An antibody Fv against a DUF177 domain-containing protein

An arginine projected from a helix at the binding site of this target, a DUF177 domain-containing protein from Actinomycetota, offering both a positive charge and a long hydrocarbon stem. Computation supplied every structure and every verdict on whether a mutation raised, lowered or preserved binding; nothing was measured.

Target sequence: MRTPERNHGLRIVVSDLLRRPGSQRDEERQAFFDDVAITGSAVGPGDPVRLALHLESVNDGIILTGQATATWTGECRRCLRPVTGILSADLLEVFEPHPAEGETQLLEGAHIDVEPVAREAALLGLPLAPLCRADCPGLCPTCGVDLSDGTCSCAPEVVDHRWAALDELR

Starting Fv: VH: QVQLVQSGAEVKKPGSSVKVSCKASGYNLDDFVANWVRQAPGQGLEWIGQIDAEDGETNYNAKFQGRVTITVDKSTTTAYMELSSLRSEDTAVYFCAGADKEEDPLLLEYWGQGTTVTVSS VL: DIQMTQSPSSLSASVGDRVTITCKASQDIDNDLAWYQQKPGKAPKFLIYYARWPHWGVPDRFSGSGSGTDFTLTISSLQPEDFATYFCQQLESLPVTFGQGTKLEIK

Here is the predicted structure of the unmutated complex.
């Protein structure tokens, strides 16, 4: 995966935090990606992944907490209409000089790279199969008409004929 | 990856000058602060001075003030240290060391391989 | 100018030993101290910055501590490749100054 040129501010210098144990700092960043997509949804290359970060120096490294947010787009899994929404993911990362693979991040000299954090948060926050609304009726399986419009001349769902006969007795 | 590559060894006569080069790669040039440090045989490290590659501002160790000139060529990303009026006491290995001023201009994180300068009559 | 004084000037130790090297500043420098390792014929190698943070790739056995004027570099279990000269450097102000070095020799 590649970092677009406009993501240059995602390597954050933390020398001030390293000099003063227990110190803290808030940061705001935004990142753009052309590869944040899954089957049902994506964050477009023009749409930022916004990071609200809290950085804290501890004895063993830098703790990053905060939130990633982005606008996603996709298609309703039932009616295929375009849908959009906001993803939001809580962040908790530890940067340390001797990282545990898959668990903590590398503290590289006096800086941290939050680009992988942003990419992972956005990918994990994307809906797999979004709906335009919770009760979307979808498309007619025969003719493809959008059933939210309420019209379809295709063969209706078969009502049990025993039920239809009962309606007539009444 | 940061890398500092220095020019080759020099043998000089007393009273002459030497100019050592240090080509930097992997730095953002606007953040690069080149430092020069020397080490006489069997001795410790002695800081000569530094230059901020962005604006050309220099700081020299008072011991060398008047004899040293540190410059940078931005187009080749190369720092230079020129030491004049050489004496036998100037025989040493001369190191360039790089700092990133966005992190800390005094933090000598990366070092060149060293250039041996021998001053003999 | 800030003077940096290391002790001892040299020491002999065996593989597996715990080794401590100290560095004293002539004035309070908070945490503004770096440690370097230098092998004969080589450039110094950066080990520790701001008194206690190991540079990436530095083995876990190296640790730094201290603040103010008194600083310590510790090697918890000495390895053959650790026999070298160690220098401290203050990061507080110009001019850059180093300790005189501590030579660690194999016994």
């Amino acid at each position: 995966m590649r970092t677009p040129e406009r993501n240059h501010g995602l390597r954050i210098v933390v020398s001030d935090l390293l000099r003063r144990p227990g110190s803290q700092r808030d940061e705001e960043r935004q990142a753009f990606f052309d590869d944040v997509a899954i089957t049902g949804s994506a964050v477009g290359p023009g749409d930022p992944v916004r990071l609200a970060l809290h950085l804290e120096s501890v004895n063993d490294g830098i703790i990053l907490t905060g939130q990633a947010t982005a606008t996603w787009t996709g298609e309703c899994r039932r009616c295929l209409r375009p849908v959009t929404g906001i993803l939001s993911a809580d962040l908790l990362e530890v940067f340390e000089p001797h990282p545990a693979e898959g668990e903590t991040q590398l503290l590289e000299g006096a800086h941290i790279d939050v680009e992988p954090v942003a990419r992972e948060a956005a990918l994990l926050g994307l809906p797999l199969a979004p709906l335009c609304r919770a009760d979307c009726p979808g498309l007619c399986p025969t003719c493809g008409v959008d059933l939210s419009d309420g019209t379809c001349s295709c063969a209706p769902e078969v009502v049990d004929h025993r039920w239809a006969a009962l309606d007539e007795l009444r | 990856q940061v890398q500092l590559v220095q020019s080759g060894a020099e043998v000089k006569k007393p009273g002459s000058s030497v100019k050592v080069s240090c080509k930097a790669s992997g730095y953002n040039l606007d953040d690069f602060v080149a430092n020069w440090v020397r080490q006489a045989p069997g001795q410790g490290l002695e800081w000569i001075g530094q230059i901020d590659a962005e604006d050309g501002e220099t700081n020299y160790n008072a011991k060398f003030q008047g004899r040293v000139t540190i410059t940078v060529d931005k187009s080749t990303t190369t720092a230079y240290m020129e030491l004049s009026s050489l004496r036998s006491e100037d025989t040493a290995v001369y190191f360039c060391a790089g700092a990133d001023k966005e992190e800390d201009p005094l933090l000598l994180e990366y070092w060149g391989q060293g250039t041996t300068v021998t001053v003999s009559s | 100018d800030i003077q940096m004084t290391q002790s001892p000037s040299s020491l002999s130790a065996s593989v597996g030993d715990r080794v401590t090297i100290t560095c004293k500043a002539s004035q309070d420098i908070d945490n503004d101290l770096a440690w370097y390792q230098q092998k004969p014929g080589k450039a110094p190698k950066f080990l520790i910055y701001y008194a206690r943070w190991p540079h990436w790739g530095v083995p876990d056995r190296f640790s730094g501590s201290g603040s103010g004027t008194d600083f310590t570099l510790t090697i918890s279990s000495l390895q053959p490749e650790d026999f070298a000269t160690y220098f401290c450097q203050q990061l507080e102000s110009l001019p850059v100054t180093f300790g005189q070095g501590t030579k660690l020799e194999i016994k």

Binder residues are marked HC (heavy chain) or LC (light chain), and unmarked residues belong to the target. Numbering is sequential along each chain.

The helical arginine, Arg19, lay alongside Ser15 and Leu18, with strand residues Val13 and His111 and several loops nearby. The starting Fv met this surface mainly through LC CDR2 and its adjoining framework, with contributions from LC CDR1 and HC CDR3. It served as the first running best.

1. LC Arg52→His and LC Trp53→Asn were made together. The arginine had lain against Asn59 and hydrogen-bonded to its backbone; the tryptophan had bonded to the Leu18 backbone and packed against Leu18, Asp60, Gly61 and Leu107. From what the model said, the pair likely diminished binding greatly. No reliable pose emerged. Lost reach and lost aromatic surface were both plausible causes, and could not be separated.

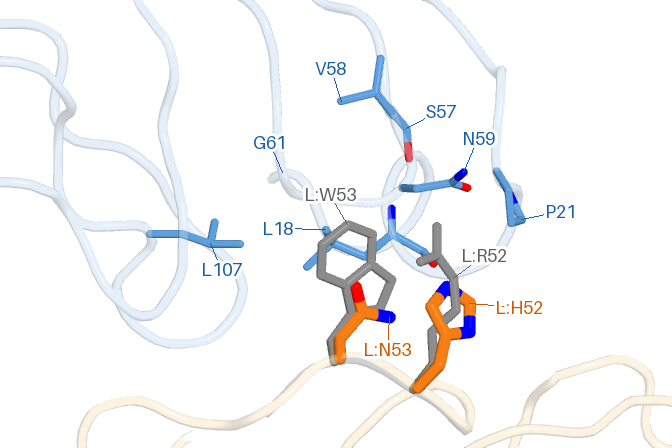
LC Arg52→His and LC Trp53→Asn laid onto the earlier pose near Leu18, Asn59 and Leu107, with old side chains gray, new ones orange and target residues blue. Here and below, any dashes link polar atoms that lie close in one sampled model; the text follows the consensus of the predictions, so the two can differ.

2. HC Glu103→Arg replaced a CDR3 residue that touched Val13 and hydrogen-bonded to Ser15 through its own backbone. Carrying it, the binder was predicted to bind far worse than the running best. The complex could not be modelled with certainty; a long, positive side chain may have fitted this spot poorly.

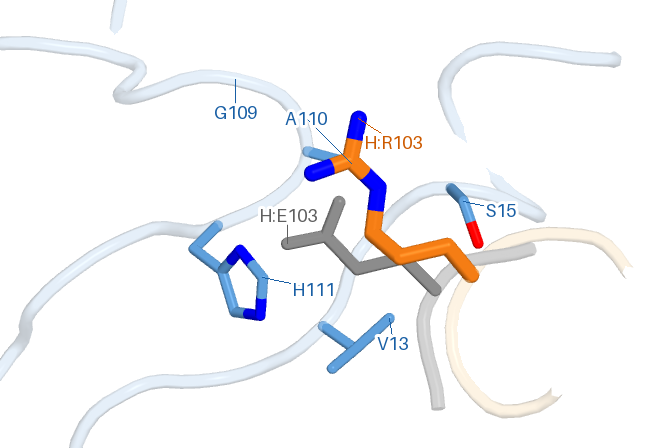
HC Glu103→Arg with Val13, Ser15, Ala110 and His111.

3. LC Tyr50→Arg exchanged a CDR2 ring that rested on Ser15 and Arg19. Predicted binding after this mutation deteriorated sharply, and no dependable binding geometry was found. The mutation removed a flat packing surface and presumably brought a positive charge close to that of Arg19.

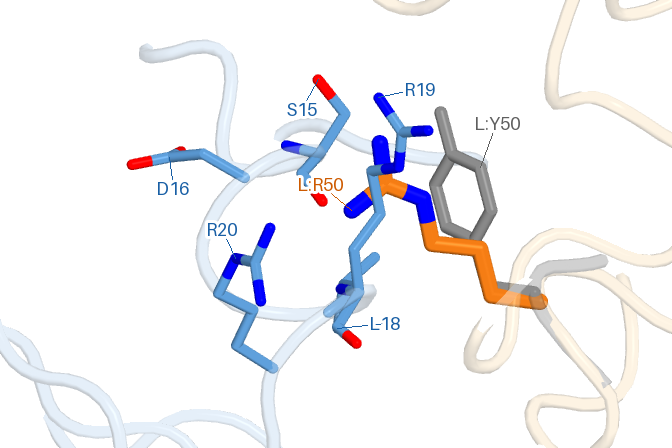
LC Tyr50→Arg laid onto the earlier pose beside Ser15, Leu18 and Arg19.

4. LC Trp56→Pro was paired with LC Glu92→Lys. The CDR2 tryptophan had leaned on Glu108, while the CDR3 glutamate had no lasting contact. The pair entered as a predicted improvement and became the running best. LC Pro56 touched both Glu108 and Gly109, and LC Lys92 stayed clear of the target. A compact ring may have suited that loop, though the charge reversal could also have acted from a distance.

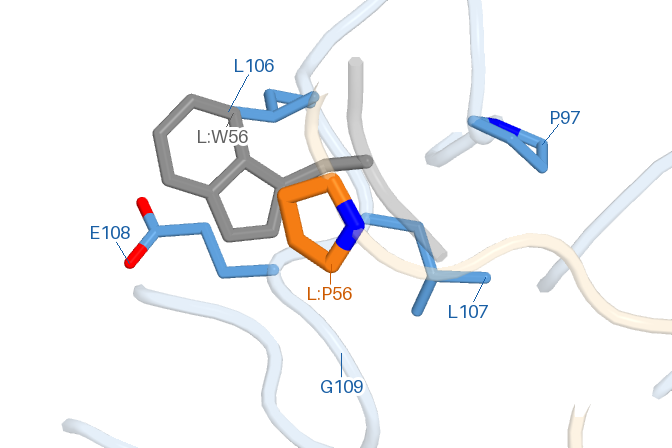
LC Trp56→Pro with Leu106, Glu108 and Gly109.

5. HC Glu102→Lys reversed the charge of a CDR3 residue lying against Val13. Predicted affinity was severely compromised, and the model offered no trustworthy pose. Contact with a valine did not account for so large an effect, although positive charge may have been unwelcome in this part of the loop.

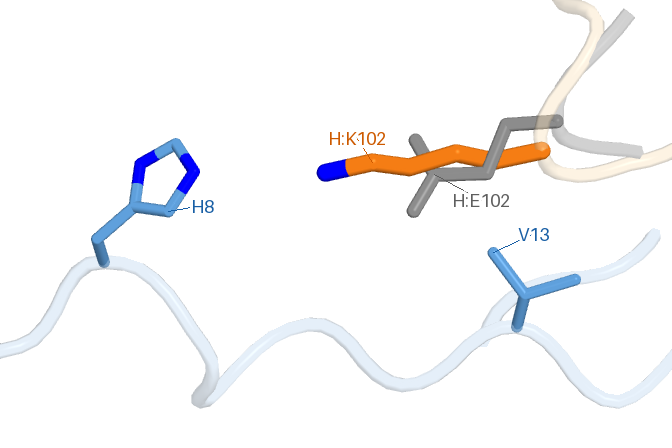
HC Glu102→Lys with His8 and Val13.

6. LC Arg52→His was combined with LC Trp53→Phe, again altering the partner of Asn59 and the ring that spanned Leu18, Asp60, Gly61 and Leu107. The binder's modelled grip was loosened, and its placement was uncertain. The setback was milder than in round 1, which also carried LC His52, suggesting that an aromatic ring served better than asparagine. Phenylalanine nevertheless lacked the indole NH that could bond to the Leu18 backbone.

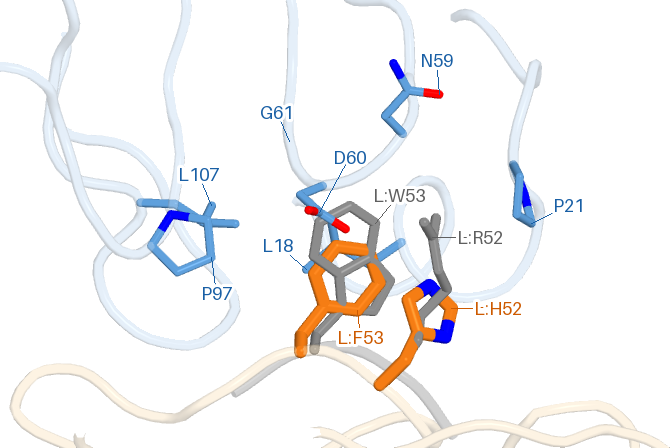
LC Arg52→His and LC Trp53→Phe with Leu18, Asn59, Gly61 and Leu107.

7. HC Glu103→Val accompanied LC Pro56→Met. In the running best, the glutamate touched and hydrogen-bonded to His111 while its backbone held Ser15; the proline lay on Glu108 and Gly109. According to the model, the pair likely enhanced binding greatly, and both were carried forward. HC Val103 kept the Ser15 bond and exchanged His111 for Ala110, while LC Met56 retained the proline's partners. A small nonpolar group plausibly suited the alanine, but neither mutation could be credited alone.

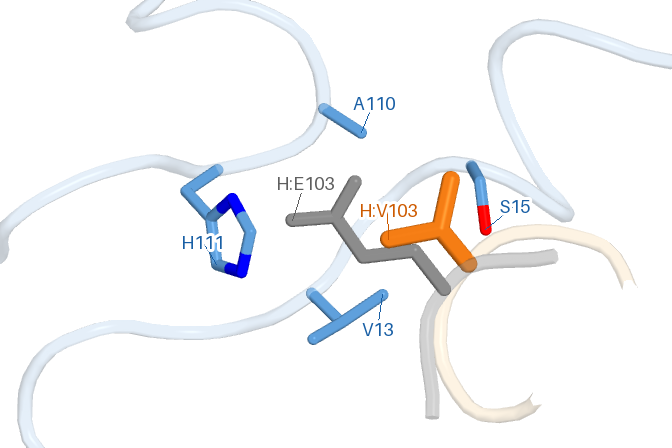
HC Glu103→Val with Val13, Ser15, Ala110 and His111.

8. LC Tyr50→Arg was tried in the new running best, where the ring covered Leu18 as well as Ser15 and Arg19. With it, the binder was expected to bind far worse. Once more no credible pose resulted, so the mutations adopted since round 3 had apparently not eased the dependence on this tyrosine.

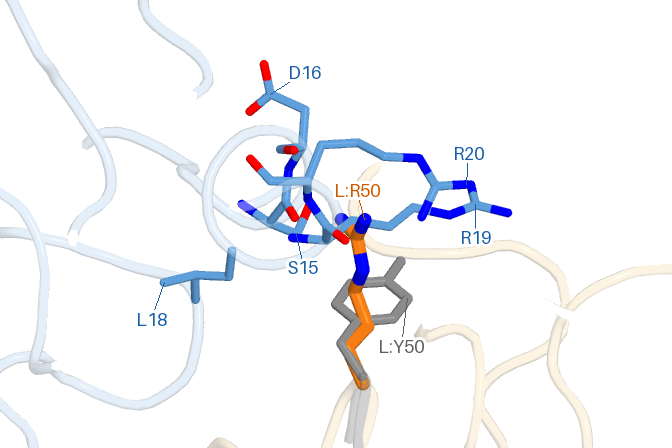
LC Tyr50→Arg laid onto the earlier pose near Ser15, Asp16, Leu18 and Arg19.

9. HC Glu102→Thr and LC Arg52→Ser shortened the residues that met Val13 and Asn59, respectively. Computed binding deteriorated steeply. The threonine only grazed Val13 and Ser15, the serine had no persistent partner, and LC Met56 lost Gly109. Serine was probably too short to reach the Asn59 backbone, though the threonine's share of the loss was unresolved.

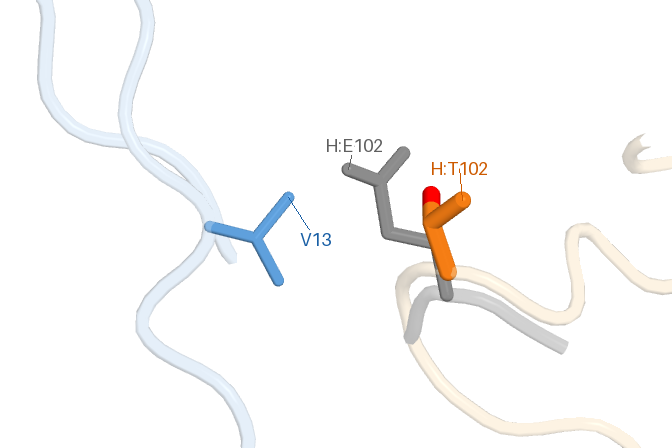
HC Glu102→Thr beside Val13.

10. LC Tyr50→Asp and LC Arg52→Lys changed the ring over Ser15, Leu18 and Arg19 and the hydrogen-bond donor to Asn59. The entry was a large predicted regression from the running best, with no convincing pose. An acid near Arg19 and a conserved positive charge near Asn59 were not enough together, suggesting that side-chain shape mattered in at least one of these places.

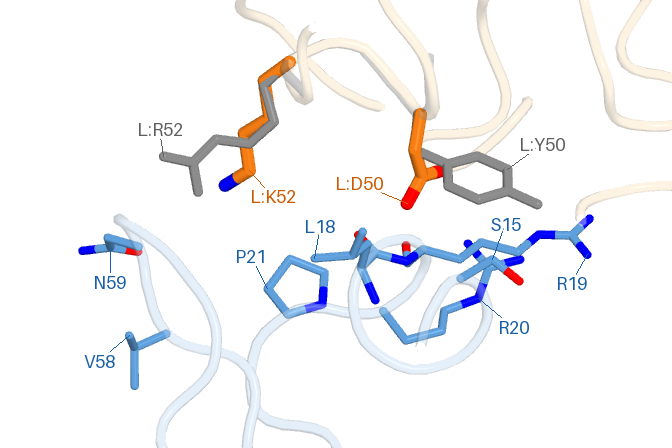
LC Tyr50→Asp and LC Arg52→Lys laid onto the earlier pose near Leu18, Arg19 and Asn59.

11. HC Val103→Asp put an acid where valine touched Ala110 and bonded to Ser15 through its backbone. Computed affinity was heavily compromised. Aspartate kept the Ser15 bond and gained one to His111, but the Ala110 contact disappeared, as did that between LC Met56 and Gly109. The new hydrogen bond probably failed to repay the lost packing and the cost of stripping water from a carboxylate.

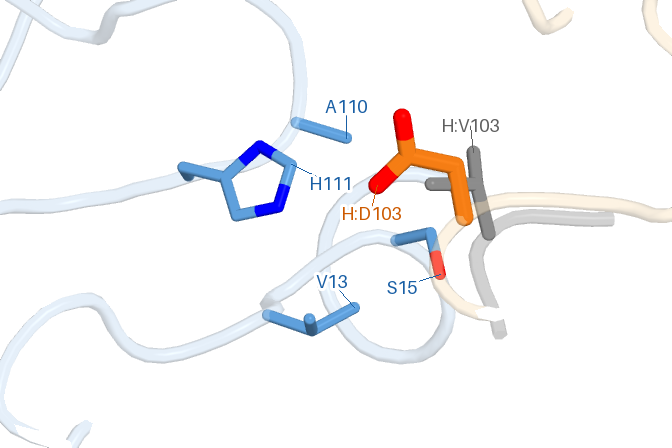
HC Val103→Asp with Ser15, Ala110 and His111.

12. LC Tyr50→Arg was coupled with LC Leu91→Val. The tyrosine had covered Ser15, Leu18 and Arg19, whereas the CDR3 leucine merely brushed Arg19. The predicted grip on the target was greatly loosened, and the Fv found no well-defined position. Since the arginine alone had a similar effect in round 8, little could be learned about the valine.

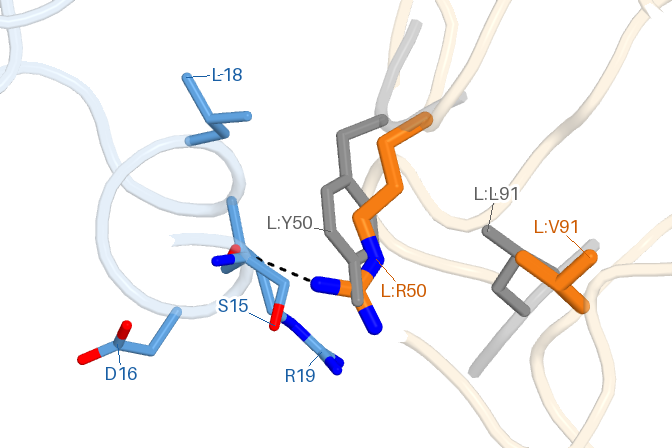
LC Tyr50→Arg and LC Leu91→Val with Ser15, Leu18 and Arg19.

13. HC Val103→Leu enlarged the side chain against Ala110, at the position whose backbone bonded to Ser15. The model indicated that this likely diminished binding. Leucine kept both interactions, so the contacts did not explain the decline. Valine's smaller size or its branching close to the backbone may have suited the loop better.

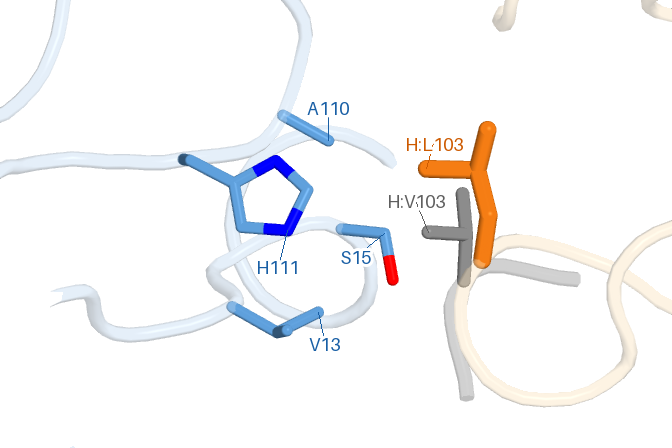
HC Val103→Leu with Val13, Ser15 and Ala110.

14. HC Glu102→Leu made the neighbour of Val13 nonpolar. Carrying this mutation, the binder was predicted to bind much like the running best, which was retained. Leucine made only glancing contact with Val13 and Ser15. The negative charge therefore seemed dispensable, which pointed to the incoming lysine as the difficulty in round 5.

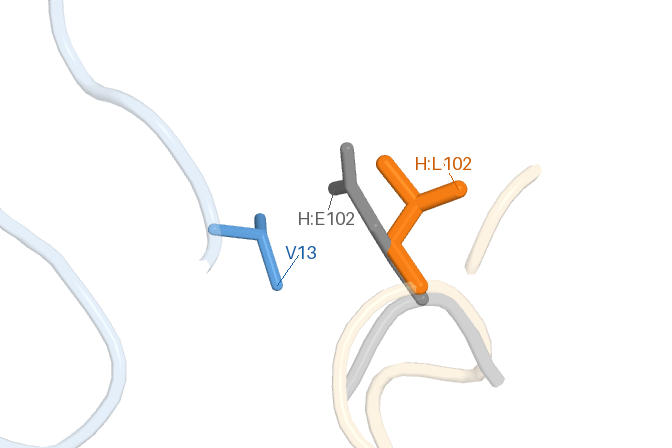
HC Glu102→Leu beside Val13.

15. LC Tyr49→Phe removed the hydroxyl from a framework residue that packed against Leu18, Gly109 and Ala110 and hydrogen-bonded to the backbone of the latter two. Predicted binding improved, and the variant became the running best. Phenylalanine kept the packing without the hydrogen bonds, while LC Met56 shifted from Gly109 to Leu106. The hydroxyl may have cost more to bury than its bonds returned, or its removal may have let the neighbouring residues settle.

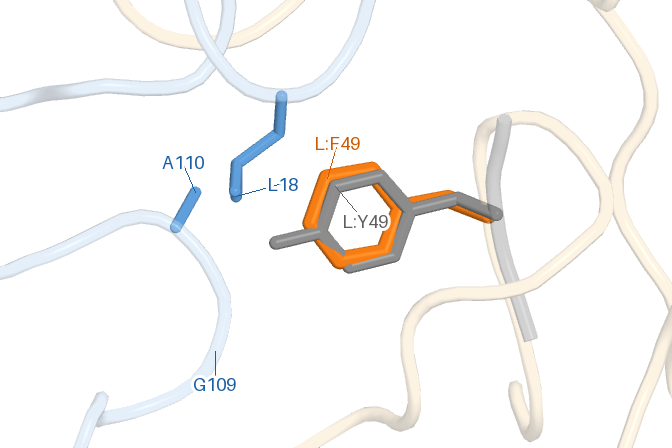
LC Tyr49→Phe with Leu18, Gly109 and Ala110.

16. LC Asp32→Tyr replaced the CDR1 residue that formed a salt bridge with Arg19. It registered as no appreciable change in predicted binding and was not adopted. The tyrosine lay against Arg19 and hydrogen-bonded to it. LC Asp30 took up a salt bridge with the arginine, LC Asn31 gained a hydrogen bond to it, and HC Val103 reached Val13. These interactions apparently offset the lost ion pair.

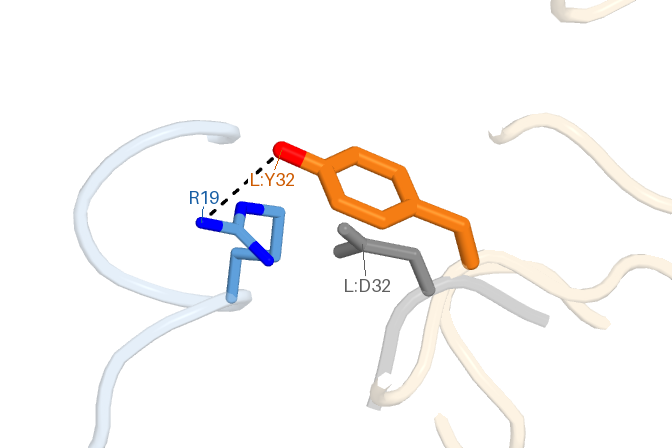
LC Asp32→Tyr beside Arg19.

17. HC Glu102→Ile placed a β-branched hydrocarbon where glutamate met Val13. Modelled affinity was essentially unaltered, and the running best stood. Isoleucine maintained the Val13 contact. As with leucine, added nonpolar character seemed to earn nothing here.

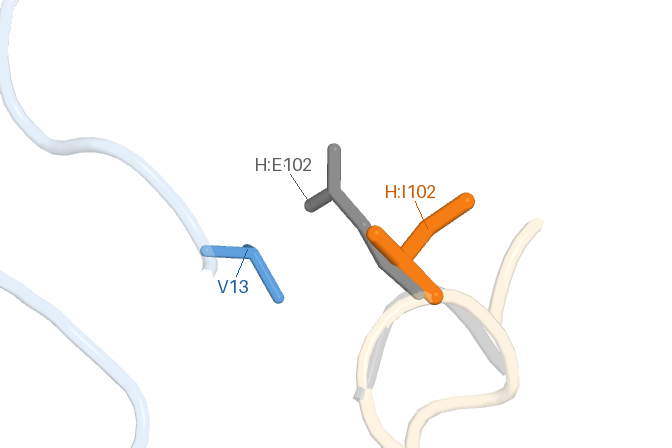
HC Glu102→Ile beside Val13.

The best design overall came from round 15. It differed from the start by HC Glu103→Val, LC Tyr49→Phe, LC Trp56→Met and LC Glu92→Lys. It was predicted to bind far better than the starting Fv, and its modelled interface was well defined.

Final Fv: VH: QVQLVQSGAEVKKPGSSVKVSCKASGYNLDDFVANWVRQAPGQGLEWIGQIDAEDGETNYNAKFQGRVTITVDKSTTTAYMELSSLRSEDTAVYFCAGADKEVDPLLLEYWGQGTTVTVSS VL: DIQMTQSPSSLSASVGDRVTITCKASQDIDNDLAWYQQKPGKAPKFLIFYARWPHMGVPDRFSGSGSGTDFTLTISSLQPEDFATYFCQQLKSLPVTFGQGTKLEIK

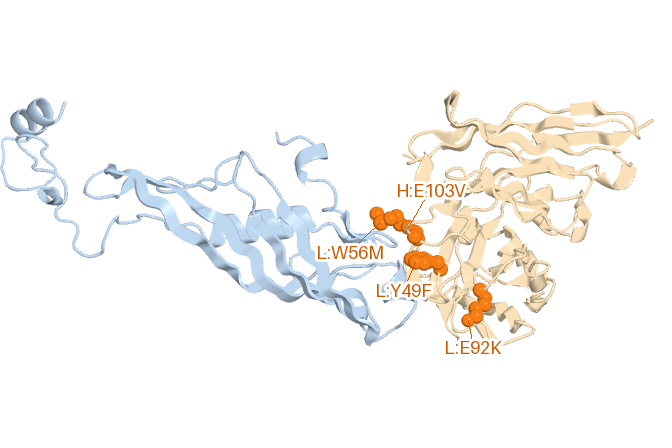
The whole final complex, with the target pale blue, the binder pale orange and side chains that differ from the start as orange spheres.

The predictions favored an aromatic cluster around Leu18: phenylalanine at LC 49 against Gly109 and Ala110, tyrosine at LC 50 over Ser15 and Arg19, and tryptophan at LC 53 reaching the surrounding loops. They also favored keeping LC Arg52 for the Asn59 backbone, although positions 52 and 53 were never mutated singly. Arg19 accepted either aspartate or tyrosine at LC 32, the latter with a neighbouring acid supplying the salt bridge. LC Met56 and LC Lys92 arrived in paired mutations, so their individual worth remained open.

In HC CDR3, the predictions favored a compact nonpolar residue at 103, with valine against Ala110 and its backbone bonded to Ser15. HC 102 accepted glutamate, leucine or isoleucine beside Val13. The choices to avoid, by the same predictions, were positive charge at HC 102 or 103, aspartate or leucine at HC 103, and a charged replacement for LC Tyr50. At HC 103 and LC 49, nonpolar fit was favored over additional side-chain hydrogen bonds.